User: How can a nanobody grip a surface that mixes greasy, aromatic side chains on strands with polar backbone groups in loops? The target is the invasion associated locus B (IalB) protein from Alphaproteobacteria.

Target: MKNYLTFFIFILILTFATSSYANVEMGKWNFIKEVDYCFIGSAPVETDLPESKQRGITYILVYRINKSKDAIVQIAAGYPYKKDQNVDVTIGNVQFDFYSDDDTAWSNDDNKVIFAMKKGIKLTVKGESSRGTKTTDIYTLKGFTAAYNQLFNDC

Starting nanobody: QVQLQESGGGLVQAGGSLRLSCAASGSTGSTFSMGWYRQAPGKQRELVAAIYFGTHIQYANSVKGRFTISRDNAANTVYLQMNSLKPEDTAVYYCNVAIFTGIGETEDYWGQGTQVTVSS

Here is the predicted structure of the unmutated complex.
């Protein structure tokens, strides 16, 4: 008589190994059209926020106002940032200092940041809350250029 | 002005389920986010779940896999399905709607809150 238990165990192991990778890279860049402006936005695909800590809505946003030639980058970590400290934004080997305003972070040169985002694979945000909690959030840049083109083509 | 009407709270035994509803009136086309926050006695208000950028969803770590947020765009209503409730989920739950007001800015609107009590 065949040993169906041994055969079944081998099949189960192979099946589980091949099916475990669903949706790991779901960093979707959504396009939203409003009356006076349009934006694209995404959420982190990875974060190191301690399990015991809470945070508000965490995102990166790129928006365009009144068909402007230029777009603006905004980042939020879901907490008020520590005062007098820059928010570190890294794309590939290029680092940008964002300045904070309460719970949001902004660039002094959005065009340079966006140029790097079009060429990069991921964007890393290192921030510190007003309470001293440090976070590292990783955004995928897969799909960013296509979404960015919608700000201009569909707005 | 946005007005929020919450419903669905109450007393439930541990392991039970509740469904919260929040109907928003006044504005439908400028919504940044809709979601639920909670505040337990002696604790700060914390995010539970939110829908933003149209389809992105964020959950607090403590509720992932147990709570599901959803939205009915036609009714301008957000729901929170709370399953496998624990005593630690006992709190006042607040509906929140954030509306775009201009250049990268939002304005928050809050419900009055609804009590959820989970008995052991």
């Amino acid at each position: 008589m065949k040993n169906y238990l041994t055969f079944f165990i081998f099949i189960l192991i192979l099946t589980f190994a091949t099916s475990s990778y669903a949706n790991v890279e779901m960093g979707k860049w959504n396009f939203i059209k409003e009356v006076d402006y349009c934006f694209i936005g995404s959420a982190p695909v990875e974060t190191d926020l301690p399990e015991s800590k809470q945070r508000g809505i965490t995102y990166i946003l790129v928006y365009r106002i009144n068909k402007s030639k230029d777009a603006i980058v905004q980042i939020a970590a879901g907490y008020p940032y520590k005062k007098d400290q820059n928010v570190d934004v890294t794309i590939g080997n290029v680092q940008f200092d964002f300045y904070s305003d309460d719970d949001t972070a902004w660039s002094n040169d959005d065009n340079k940041v966006i140029f790097a985002m079009k060429k990069g694979i991921k964007l890393t945000v290192k921030g510190e809350s007003s309470r001293g909690t440090k976070t590292t959030d990783i955004y995928t840049l897969k799909g960013f250029t296509a979404a960015y083109n919608q700000l201009f083509n569909d707005c | 002005q946005v007005q929020l009407q919450e419903s669905g709270g109450g007393l439930v035994q541990a392991g039970g389920s509740l469904r919260l509803s929040c109907a928003a009136s006044g504005s439908t086309g400028s919504t940044f986010s809709m979601g639920w926050y909670r505040q337990a006695p002696g604790k700060q208000r914390e995010l539970v779940a939110a829908i933003y950028f149209g389809t992105h969803i964020q959950y607090a770590n403590s509720v992932k896999g147990r709570f599901t947020i959803s939205r009915d765009n036609a009714a301008n209503t957000v729901y929170l399905q709370m399953n496998s409730l624990k005593p630690e989920d006992t709190a006042v739950y607040y509906c929140n709607v954030a509306i775009f007001t201009g250049i990268g800015e939002t304005e928050d609107y809050w419900g009055q809150g609804t009590q959820v009590t989970v008995s052991s």

Reply: It has to cover nonpolar surface while giving buried polar groups partners. The starting design uses all three CDR loops and some framework. Structures and binding outcomes here come from a prediction model, with nothing measured experimentally. Numbering is sequential along each chain, not by an antibody scheme.

User: What does the first round, G54R/H56Y in CDR2, do?

Reply: Predicted affinity decreases sharply. Binder G54 only grazes target I32, while binder H56 rests against target K28 and hydrogen-bonds to its backbone and to N30. The variant has no reliable placement. Either larger side chain might crowd the site, but their effects cannot be separated.

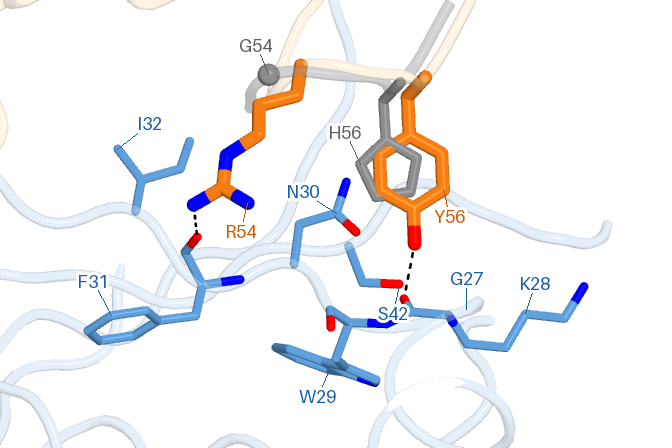
G54R/H56Y near target K28, N30 and I32, with old side chains gray, new ones orange and target residues blue. Here and below, any dashes link polar atoms that lie close in one sampled model; only those that persist from model to model count as bonds in the text.

User: What about Y52H, also in CDR2?

Reply: By the model, it is far less likely to bind. The tyrosine lies against target I57 and hydrogen-bonds to the backbone of T58. With histidine, no convincing complex emerges, perhaps because a smaller, more polar ring covers the isoleucine poorly.

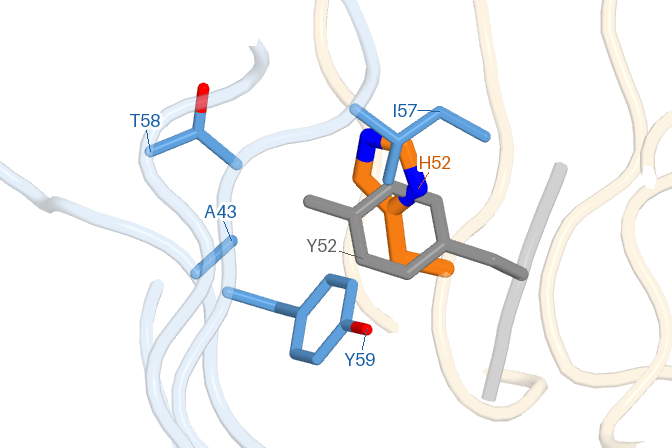
Y52H beside target A43, I57 and T58.

User: And F53L next door?

Reply: The predicted effect is positive, making this the current lead. Leucine keeps the backbone hydrogen bond to target N30 and the packing against F39, G41, S42 and L61, giving up Y59. Binder S30, Y52 and H56 gain contact with target E34, A43 and G27, respectively, while binder Q44 and H56 lose hydrogen bonds to target R131 and N30. A compact hydrophobic side chain may let the loop settle better.

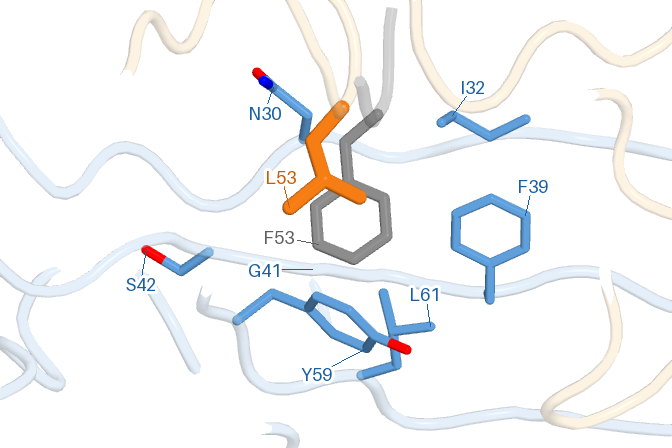
F53L among target N30, F39, Y59 and L61.

User: How does F32H in CDR1 fare?

Reply: It is predicted to bind much more weakly. The phenylalanine sits against target I57 and Y59, whereas the histidine variant cannot be placed with confidence. That patch probably offers little to satisfy histidine's polar nitrogens.

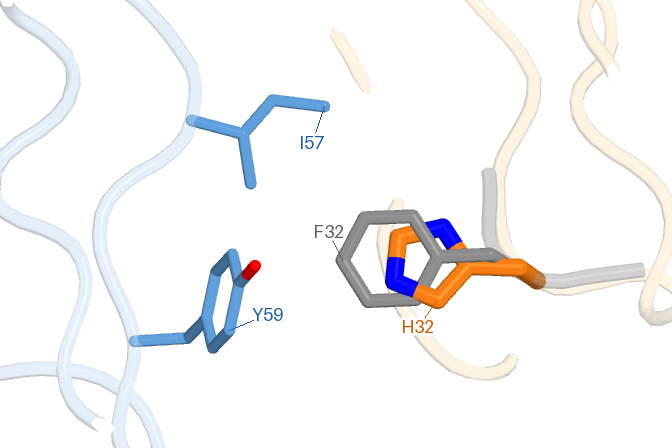
F32H overlaid on the earlier pose, beside target I57 and Y59.

User: What happens with T55S in CDR2?

Reply: Predicted affinity falls steeply. In the current lead, threonine merely brushes target N30, yet serine leaves no dependable pose. So light a contact does not explain this; threonine's branching may help shape the loop.

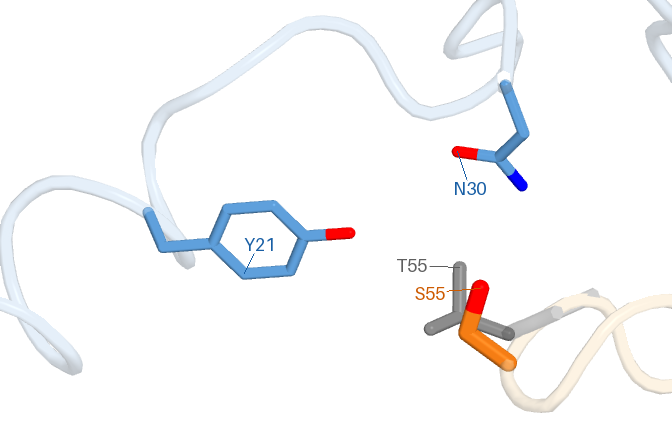
T55S overlaid on the earlier pose, near target Y21 and N30.

User: And Y52G?

Reply: The predicted effect is strongly negative. Glycine removes the side chain covering target A43 and I57, and the model finds no settled arrangement. As with histidine, lost hydrophobic coverage is a plausible cause, here with added flexibility.

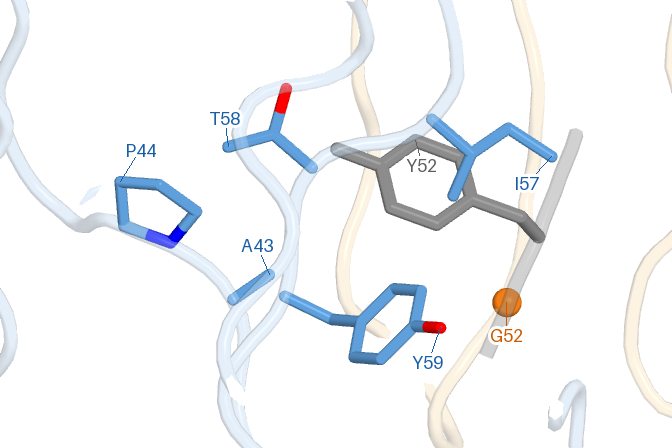
Y52G near target A43, I57 and T58.

User: What does Y52F do?

Reply: Predicted affinity increases, and the edit joins F53L in the current lead. Phenylalanine still covers target A43 and I57 but drops the hydrogen bond to the T58 backbone, while binder H56 gains contact with target S42. Together, the variants suggest that this position needs a large hydrophobic ring and can spare the hydroxyl.

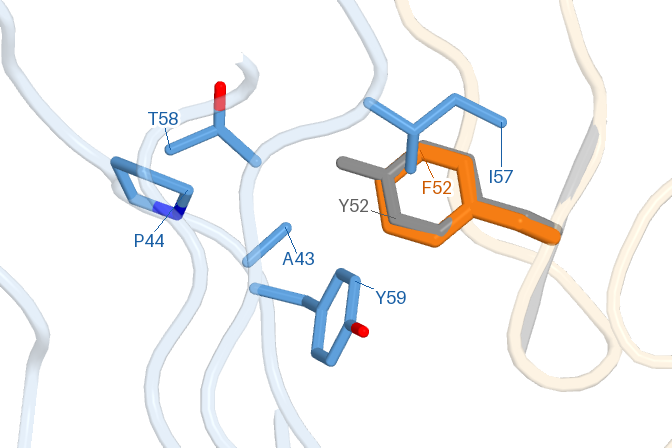
Y52F with target A43, I57 and T58.

User: How about T101I in CDR3?

Reply: Predicted affinity is essentially unchanged, so the current lead stays. Neither side chain touches the target consistently, which may explain the tolerance. Nearby, the backbone of binder G102 gains a hydrogen bond to target Y37, and binder F100 loses contact with target L61.

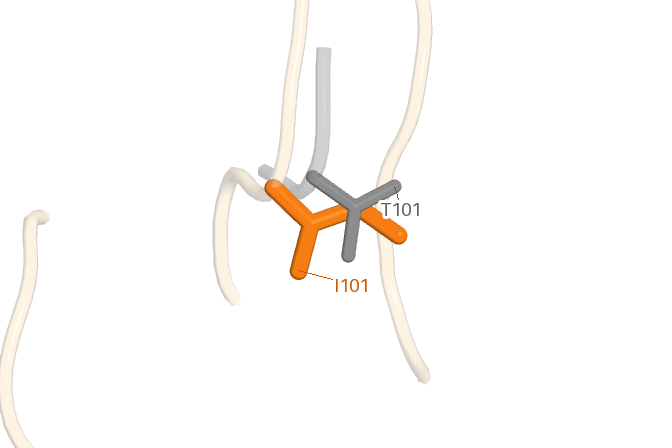
T101I, with no target residue close enough to draw.

User: What about G54K?

Reply: This design is less likely to bind, by the model. Where glycine skims target I32, lysine reaches target W106 and forms a salt bridge with D101. However, binder S30, L53 and H56 lose contact with target E34, F39 and S42, respectively. Fitting a long side chain here may cost more packing than the charge pair repays.

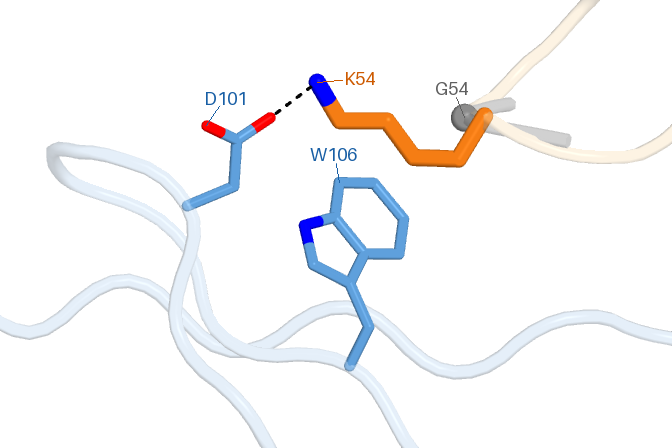
G54K near target D101 and W106, with the old binder overlaid on the new pose.

User: And I103V in CDR3?

Reply: The predicted effect is neutral, and the edit is not kept. Valine meets target Y63 and I65 just as isoleucine does, so the extra carbon seems dispensable. Elsewhere, binder Q44 regains its hydrogen bond to target R131.

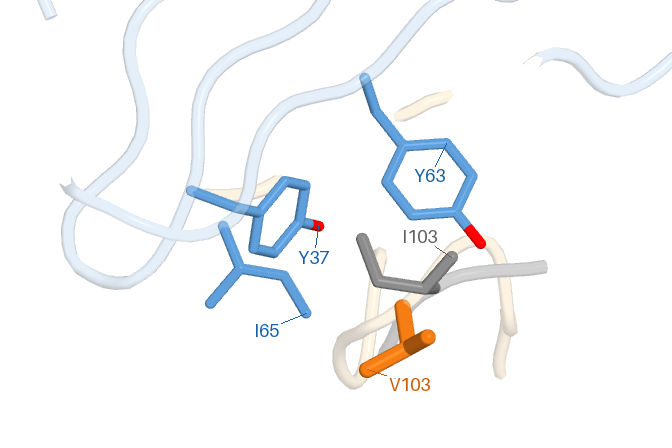
I103V beside target Y37, Y63 and I65.

User: What comes of Q58V in CDR2?

Reply: Much weaker binding is predicted. Glutamine hydrogen-bonds to the target backbone at G56 and T58 while leaning on I57. Valine can make neither bond and hardly reaches I57. The pose shifts, with binder F32 and L47 leaving target I57 and binder F100 leaving target L61. The glutamine probably holds this region in register.

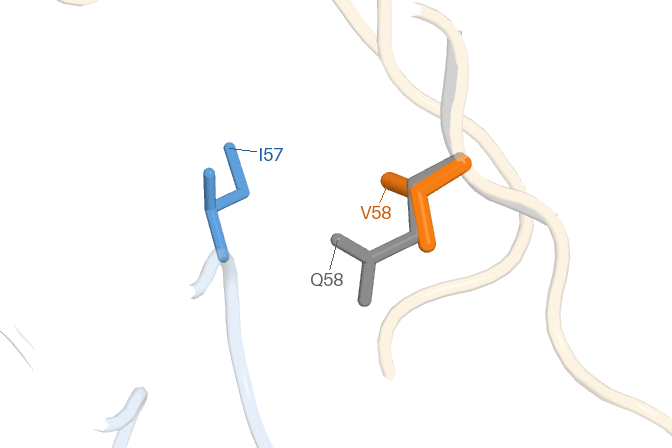
Q58V near target I57, with the old binder overlaid on the new pose.

User: And Q58E?

Reply: Predicted affinity again decreases greatly. Despite its similar shape, glutamate makes no lasting contact, and binder L47 loses target I57. Glutamine's amide can both donate and accept hydrogen bonds, whereas a carboxylate only accepts and is costly to bury. Both substitutions point to a need for the amide.

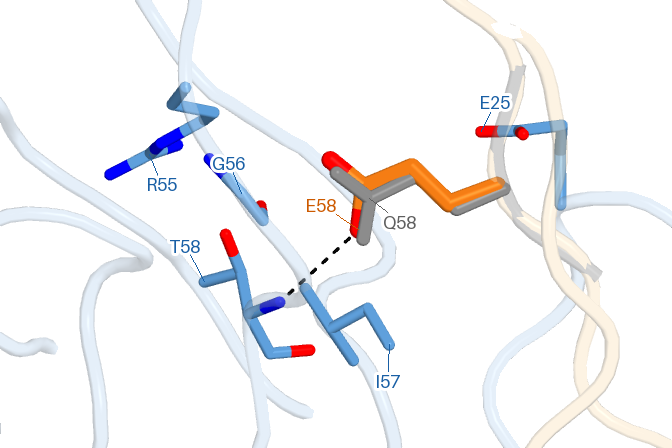
Q58E near target G56, I57 and T58, with the old binder overlaid on the new pose.

User: What does the round with F100P/E105R in CDR3 show?

Reply: The pair is predicted to bind more tightly, and both edits enter the current lead. Proline touches target E34 in place of phenylalanine's contacts with Y37, F39 and L61. Binder F32 now covers target F39 and L61, leaving I57. Binder H56 gains a hydrogen bond to the target M26 backbone, and binder S30 stops packing against target E34. Binder position 105 has no stable contact before or after. Repacking, loop stiffening or altered charge could each contribute, so neither edit alone earns the credit.

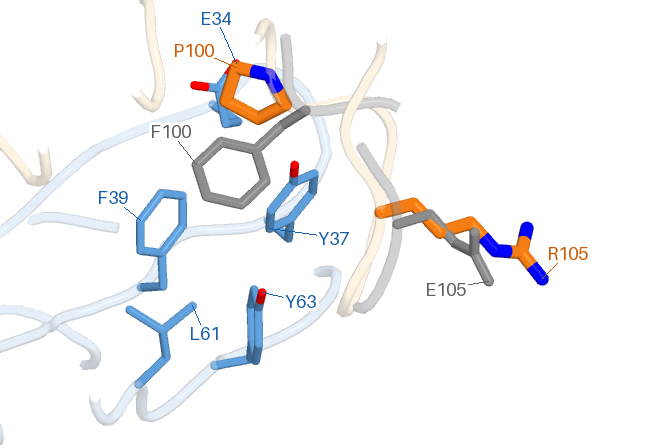
F100P/E105R with target E34, Y37, F39 and L61.

User: How does F32V/L53H turn out?

Reply: The model makes it far less likely to bind. Binder F32 and L53 share target F39 and L61, and the variant has no trustworthy pose. Shrinking one side chain and making the other polar probably disrupts this hydrophobic cluster, though each edit's share is unknown.

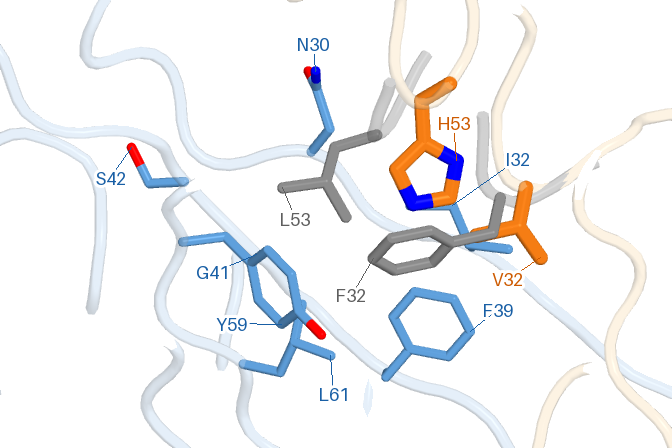
F32V/L53H overlaid on the earlier pose, near target F39, Y59 and L61.

User: What about T55R?

Reply: The predicted effect is large and negative. Threonine hydrogen-bonds to target N30 in the current lead. Arginine instead hydrogen-bonds to target Y99 and forms a salt bridge with D110, with the nanobody docked differently. Taken with serine, this suggests that the original arrangement depends on threonine's small, branched shape.

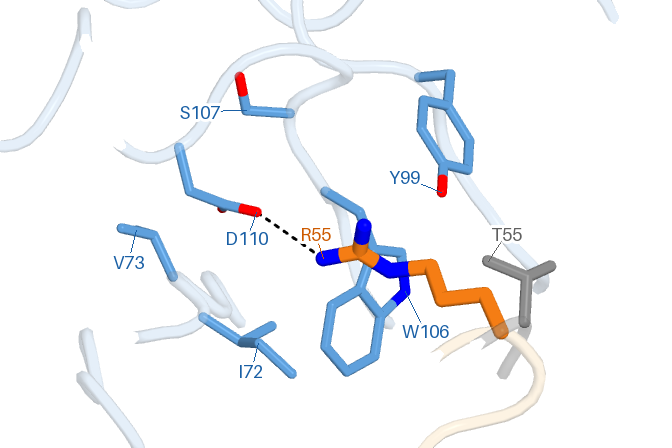
T55R near target Y99 and D110, with the old binder overlaid on the new pose.

User: And L53I?

Reply: Predicted affinity stays about level, and leucine is retained. Isoleucine preserves the backbone bond to target N30 and contact with G41 and L61, trading F39 and S42 for Y59. Binder H56 loses its bond to target M26 and its contact with G27. Either aliphatic shape appears to fit.

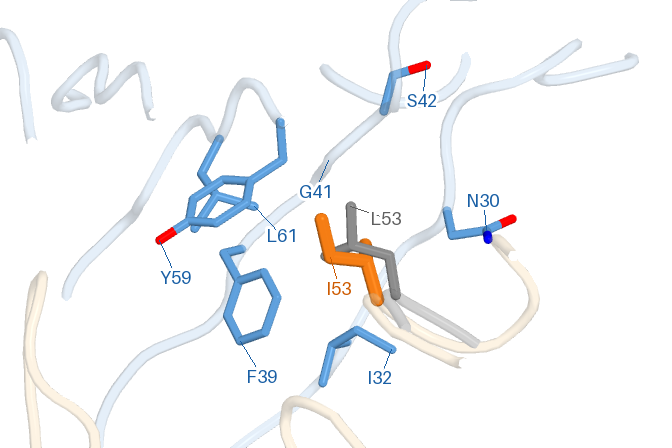
L53I among target N30, F39, Y59 and L61.

User: Which design is best overall?

Reply: The one carrying Y52F/F53L/F100P/E105R, which is predicted to bind far more tightly than the start.

Final nanobody: QVQLQESGGGLVQAGGSLRLSCAASGSTGSTFSMGWYRQAPGKQRELVAAIFLGTHIQYANSVKGRFTISRDNAANTVYLQMNSLKPEDTAVYYCNVAIPTGIGRTEDYWGQGTQVTVSS

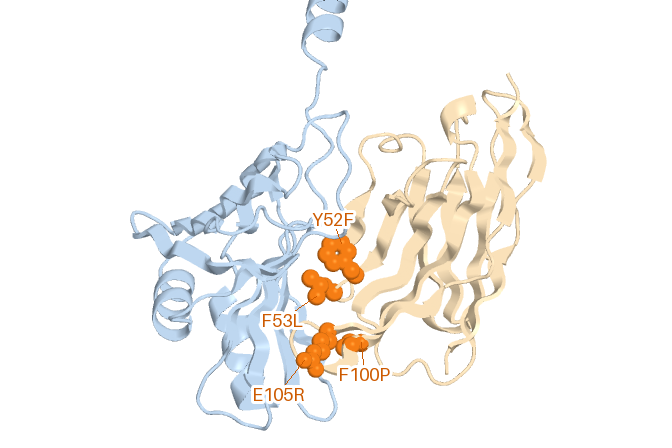
The final complex, with the target pale blue, the binder pale orange and the Y52F/F53L/F100P/E105R side chains as orange spheres.

User: So what does this target want from a binder?

Reply: The predictions favor a hydrophobic core bordered by neutral hydrogen-bonding groups. In the core, they favor phenylalanine at binder 32 over target F39, Y59 and L61, phenylalanine at binder 52 over target A43 and I57, and leucine or isoleucine at binder 53 by target G41 and L61. Isoleucine or valine at binder 103 suits target Y63 and I65.

At the border, they favor binder Q58 for pairing with the target backbone at G56 and T58, binder T55 beside target N30, and glycine at binder 54. Binder H56 lies along target M26 to K28, though no edit isolates its role, and binder P100 and R105 are supported only as a pair.

They argue against histidine at binder 32 or 52, removing the ring at 52, trimming T55, replacing the amide at 58, and long cationic side chains at 54 or 55, even when these form a new salt bridge.